# A nanobody against a cyanobacterial iron-sulfur subunit

An arginine, with its long stem and charged tip, marks the site where this nanobody's CDR3 loop meets its target, the ubiquinol-cytochrome c reductase iron-sulfur subunit from Cyanobacteriota. All structures and binding outcomes here are computed, not measured.

Target sequence: MERRTFLGLTAASAASAALPACRSAEPPGPPAAGGTFQQVGTLSQLAQSGDRLNTQVGTAPITLLKNPDSGDLMAVSRICPHAGCTVEWREQTVLFACPCHNSLFSPTGGVVQGPANRALATYPVKVEGETILVQG

Starting nanobody: EVQLVESGGGLVQPGGSLTLSCAASGFTFIRYTMAWYRQAPGKKRELVAGISKDGSTYYDDSVKGRFTISRDNAKNSVYLQMNSLRAEDTAVYYCARLTLGPGGIIRIVWGQGTLVTVSS

Co-folded model of the target and the binder:
Amino acid sequence: MERRTFLGLTAASAASAALPACRSAEPPGPPAAGGTFQQVGTLSQLAQSGDRLNTQVGTAPITLLKNPDSGDLMAVSRICPHAGCTVEWREQTVLFACPCHNSLFSPTGGVVQGPANRALATYPVKVEGETILVQG
Amino acid sequence: EVQLVESGGGLVQPGGSLTLSCAASGFTFIRYTMAWYRQAPGKKRELVAGISKDGSTYYDDSVKGRFTISRDNAKNSVYLQMNSLRAEDTAVYYCARLTLGPGGIIRIVWGQGTLVTVSS
């Protein structure tokens, strides 16, 4: 049912990771095909940051977060897919904002307002003990 | 002078439906992205749905398929149709106008809120 009753509209919005194309189930190459999982933080750090922690994988700026619906960990790029600017989290409005052209993204990276037309990219995440690892 | 006035909240049984309305005044409505947020007692305010000035919509995963946001630019109004309501949808719902300032600073105008209680 996707939605059609849906008044015809933009059906679902996307919170889908608009395929940062390469984020298909099997990457266009995993982000570093020989890429390894790298430590980017710990569960304690994430909790102390209110379940949202800015960090990086290699040189790529990311935010670690818990998906508020599933509880699963996510690693979301902070690079706006429109023109490559770094987006900033705005706690009061519960949105990422791109300062360059004013795209807005949801807490999990879905597009709320263009000109960006794809979600923020995501990276594979796993946990070993207290350590959060991201493949990048 | 900018005002957002919500209405339509109330008590409803699980599985029921409500439509929230937000009447906007004091600004050029068609130029702005509008959104609905909600805040349950003891929890942080969260984004529920958004509708951009060009009509594109966003929904939080917890409401997708159950809630529909729409706007009527002739009436300066935003609506949230809420179907299949659940106890966890109980919250004060706020209409919001989102404005972007220089440097990507988001400024927001909040309505006063309307309470939705899903009886459990």

That arginine is target R90. Numbering runs sequentially along each chain, not by an antibody scheme. Each step makes substitutions in the parent sequence, the best nanobody so far.

## CDR3 and CDR2

What does G101->Y/G104->Y do in CDR3? It ranks far better and becomes the parent sequence. Binder Y104 keeps its backbone hydrogen bond to target R90, adds a bond to the T86 backbone and lies against V87, E88, R90, A97 and P99. Binder Y101 makes no lasting contact. The pose shifts, and this step cannot separate the two substitutions.

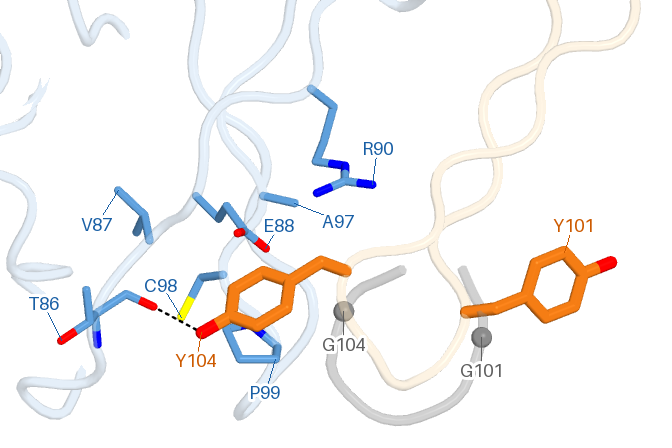
G104->Y/G101->Y near target T86, R90 and P99, with old side chains gray, new ones orange and target residues blue. These views use one predicted model apiece and draw its polar contacts as dashes; the discussion ignores those that don't recur across predictions.

How does L100->R/Y104->F fare in the same loop? It scores far below the parent sequence. In a shifted pose, arginine retains leucine's contact with target N102 but loses nonpolar A97 and L104. Phenylalanine, lacking tyrosine's hydroxyl, loses the bond to target T86 and most of the packing.

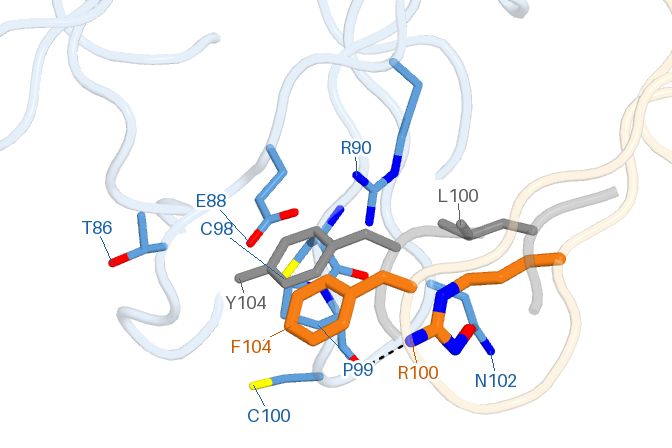
Y104->F/L100->R near target R90, P99 and N102.

What about Y58->H/L100->S, spanning CDR2 and CDR3? The pair ranks better and is carried forward. Histidine covers target S106, G110 and V112 as tyrosine did. Serine gives up target A97 but still touches L104, and hydrogen-bonds to Q113 and the N102 backbone. These new bonds plausibly account for the gain.

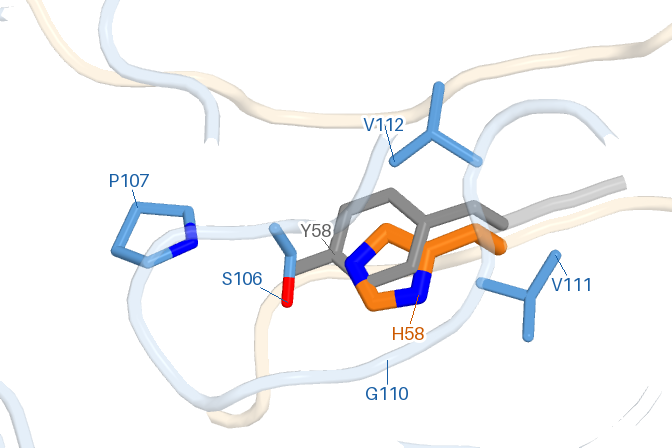
Y58->H beside target S106, G110 and V112.

## CDR1 and the CDR3 tip

Does T33->H/P102->W suit CDR1 and CDR3? It ranks far worse, with no reliable pose. In the parent sequence, T33 hydrogen-bonds to target Q113, while P102 only grazes target P99 and N102. Larger rings may disrupt that bond or the loop's shape.

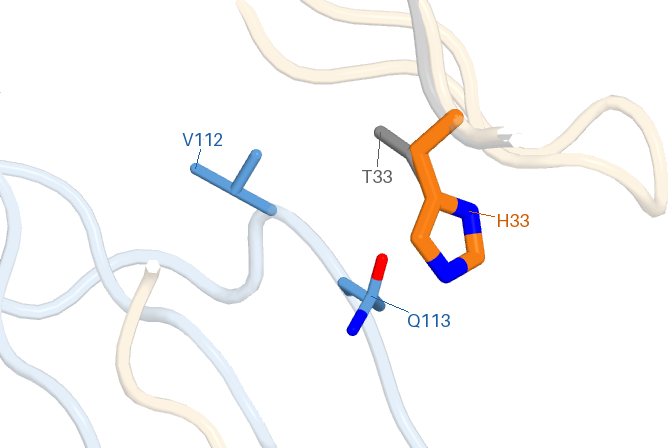
T33->H overlaid on the parent pose, near target V112 and Q113.

What follows from P102->L/I106->W in CDR3? It is predicted to destabilize the complex greatly. Binder I106 had nestled among target R90, T93, L95, A97 and L104. The nanobody now sits differently, with tryptophan against another patch, including target L65 and M74, and leucine against V94 and P107. Tryptophan may be too large for the original spot.

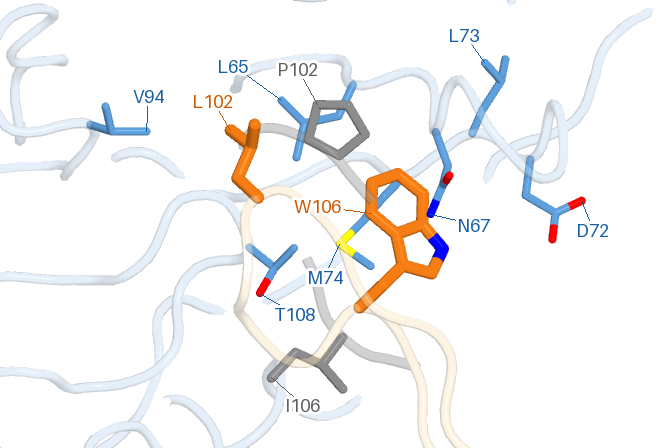
I106->W/P102->L near target L65, M74 and V94, with the old binder overlaid on the new pose.

What happens when Y104->G restores the CDR3 glycine? The variant scores above the parent sequence and replaces it. Tyrosine's packing and its bond to target T86 disappear, but the backbone bond to R90 remains. Binder G103 gains backbone hydrogen bonds to target R90 and P99, suggesting that glycine lets the loop settle closer. The first step's gain may therefore owe more to binder Y101, although contacts do not explain how.

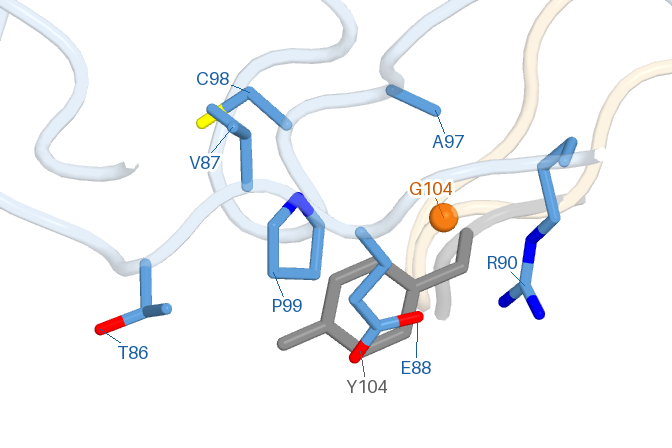
Y104->G near target T86, R90 and P99.

## The strand faces and the rim

Where does H58->Y/S100->Q rank? Far worse than the parent sequence. Binder H58 by now hydrogen-bonds to target S106; tyrosine loses this bond and the G110 contact. Glutamine bonds to the target C98 backbone instead of N102 and Q113, and binder G103 loses its bond to target P99. The longer side chain may displace the loop.

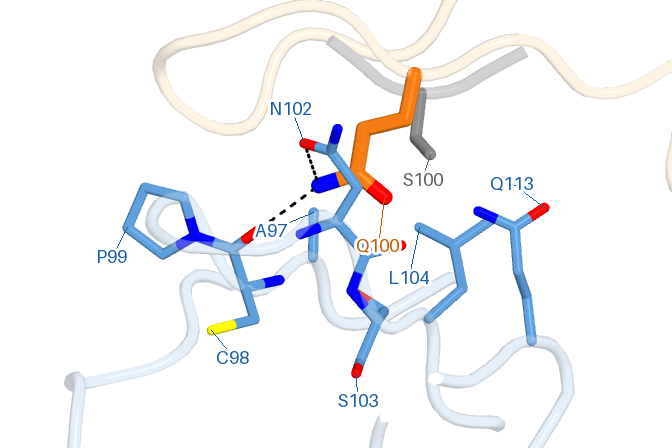
S100->Q near target C98, N102 and Q113.

Does T57->M/I108->T matter? It ranks about level, so the parent sequence stays. CDR2 position 57 has no lasting contact either way. In CDR3, threonine only brushes target T93, where isoleucine had packed. Some contacts elsewhere also lapse, so the contacts do not readily explain the tie.

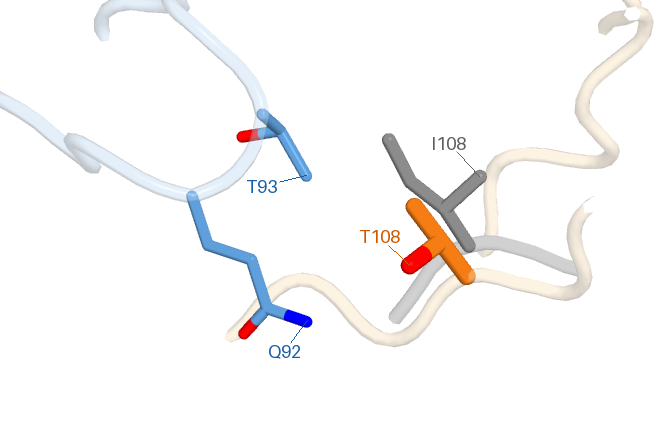
I108->T beside target Q92 and T93.

How does H58->L/P102->N compare? It scores far below the parent sequence and cannot be placed with confidence. Leucine's side chain cannot replace histidine's hydrogen bond to target S106, and losing proline may loosen CDR3.

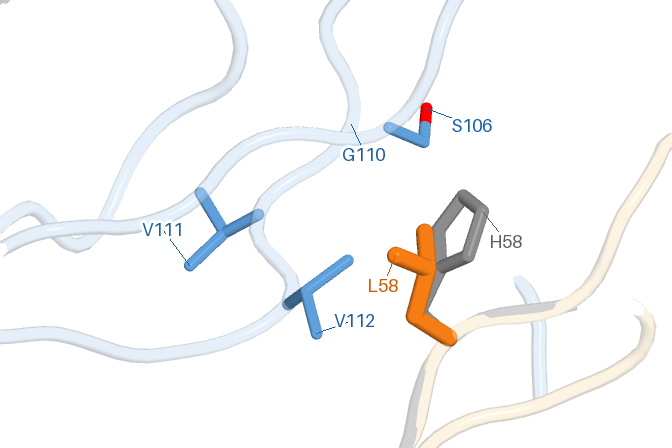
H58->L overlaid on the parent pose, near target S106 and V112.

And H58->K/G104->V? This ranks far worse, again without a dependable pose. Flexible, charged lysine may fit target S106 and V112 less well than a flat ring, while branched valine may hinder the backbone shape that meets target R90.

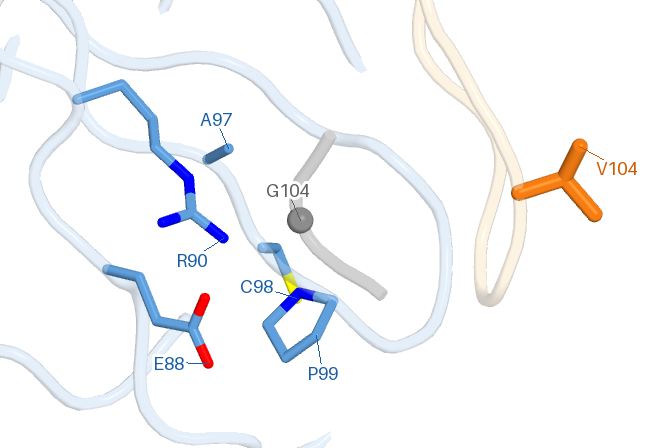
G104->V overlaid on the parent pose, near target R90 and P99.

## CDR3 between target R90 and N102

What is the effect of G104->L/I106->H? The pair is predicted to destabilize the complex markedly. The pose shifts, and neither position keeps a steady contact: the backbone bond to target R90 and isoleucine's packing both go. Polar histidine may be a poor match for target L95, A97 and L104.

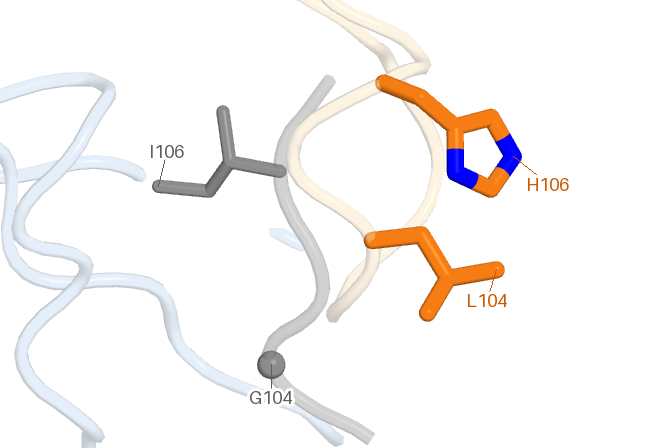
I106->H/G104->L, with the old binder overlaid on the new pose and no target residue near enough to draw.

How does Y59->L/S100->Y score? Far below the parent sequence. CDR2 position 59 has no steady contact before or after. Tyrosine at 100 bonds to target N102 but loses serine's contacts with L104 and Q113, and binder G103 loses its bond to target P99. Excess bulk is a likely cause.

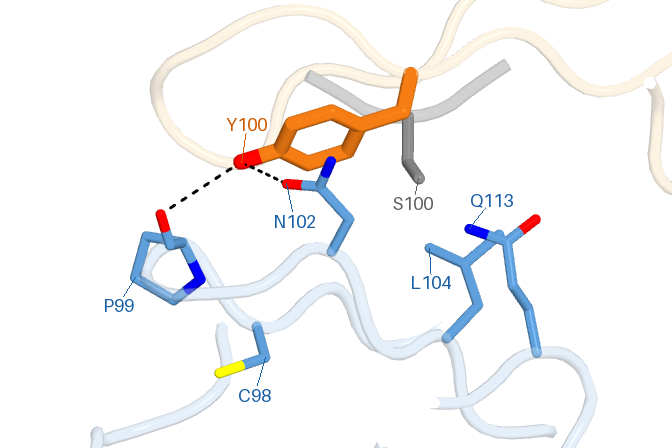
S100->Y near target N102, L104 and Q113.

What comes of P102->Y/I108->N in CDR3? It ranks worse. Tyrosine finds no lasting partner, while asparagine still rests on target T93. As the pose shifts, binder G103 loses both backbone bonds and S100 its bond to target N102. Proline may help shape the loop despite scarcely touching the target.

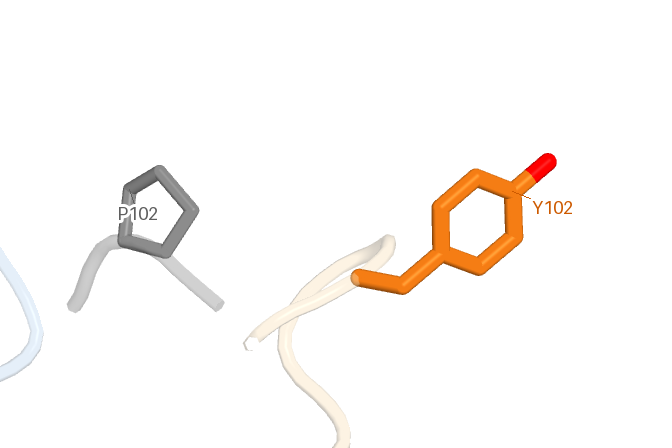
P102->Y, with the old binder overlaid on the new pose and no target residue near enough to draw.

Where does S52->F/G104->M land? It ranks far worse, and its pose is uncertain. In CDR2, S52 had only skimmed target V112, while binder G104 had bonded to target R90. Added bulk at either position could be responsible.

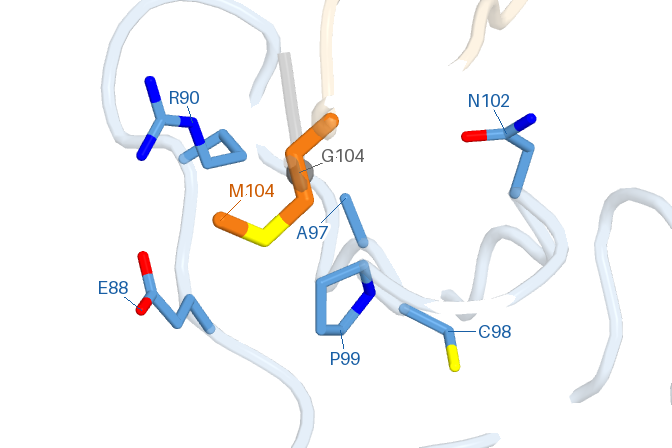
G104->M near target E88, R90 and P99.

Does S100->Q/R107->E change the ranking? It scores below the parent sequence. CDR3 position 107 makes no steady contact with either charge. Glutamine again trades bonds to target N102 and Q113 for one to C98, and binder G103 again loses its bond to target P99. The repeat suggests that glutamine is too long here.

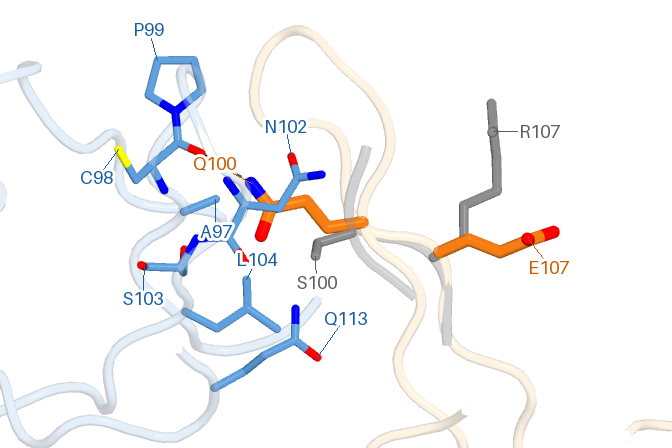
S100->Q/R107->E near target C98, N102 and Q113.

## Around target V112 and L104

How does T33->L/H58->Y fare in CDR1 and CDR2? It ranks worse. Leucine lies against target V112 and Q113 but lacks threonine's hydrogen bond, and tyrosine again loses the bond to target S106. Packing alone seems not to replace these polar contacts.

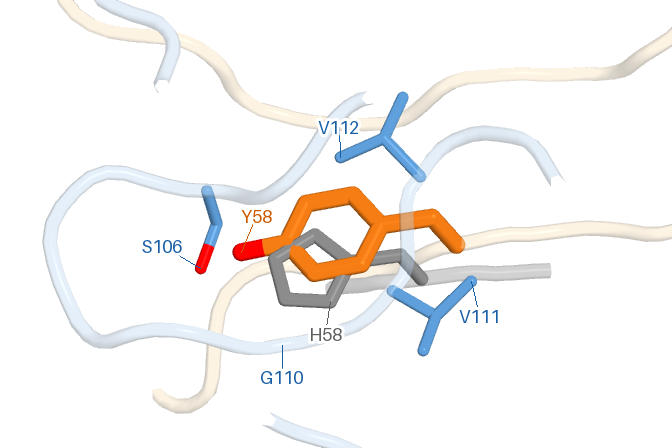
H58->Y beside target S106, G110 and V112.

What does L98->Q/G103->N do in CDR3? It scores far below the parent sequence, with no trustworthy pose. Glutamine puts a polar group where leucine had touched target L104, and asparagine may restrict the turn that bonds to target R90 and P99. Neither effect is isolated.

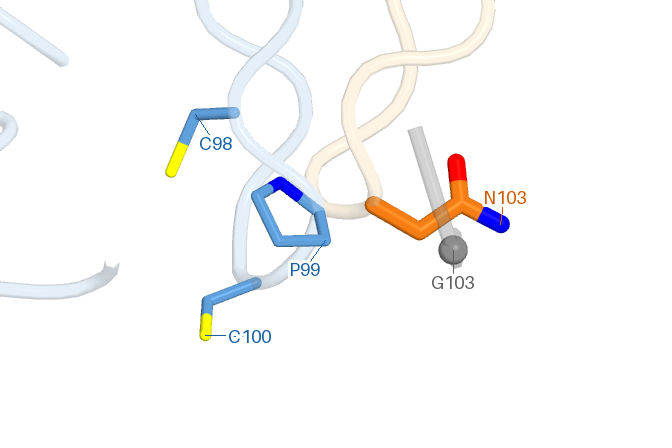
G103->N overlaid on the parent pose, near target C98, P99 and C100.

## The whole interface

The best design comes from the Y104->G step. It differs from the start by Y58->H/L100->S/G101->Y and ranks far better.

Final nanobody: EVQLVESGGGLVQPGGSLTLSCAASGFTFIRYTMAWYRQAPGKKRELVAGISKDGSTHYDDSVKGRFTISRDNAKNSVYLQMNSLRAEDTAVYYCARLTSYPGGIIRIVWGQGTLVTVSS

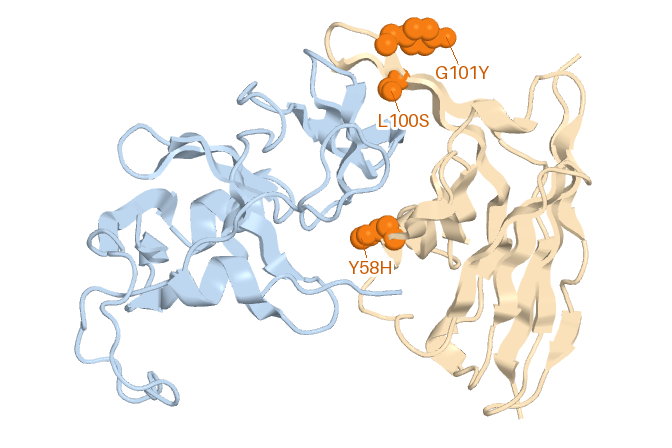
The final complex, with the target pale blue, the binder pale orange and side chains that differ from the start as orange spheres.

The predictions favor compact hydrogen-bonding side chains on the binder: T33 for target Q113, H58 for target S106, and S100 for target N102 and Q113. They favor aliphatic side chains at binder L98 and I106, the latter covering the patch around target L95. Binder G103 and G104 offer backbone bonds to target R90, with G103 also reaching P99, while binder Y101 and P102 may support the loop's shape.

In the framework, Y37 bonds to the target T93 backbone and K44 forms a salt bridge with target E91, though neither is varied. Binder positions 57 and 108 appear to tolerate some change.

Most substitutions come in pairs, so individual preferences remain inferences. Within that limit, the predictions favor avoiding long side chains at binder position 100, replacements for the glycines at 103 and 104, rings at 106, and loss of the hydrogen bonds at 33 and 58.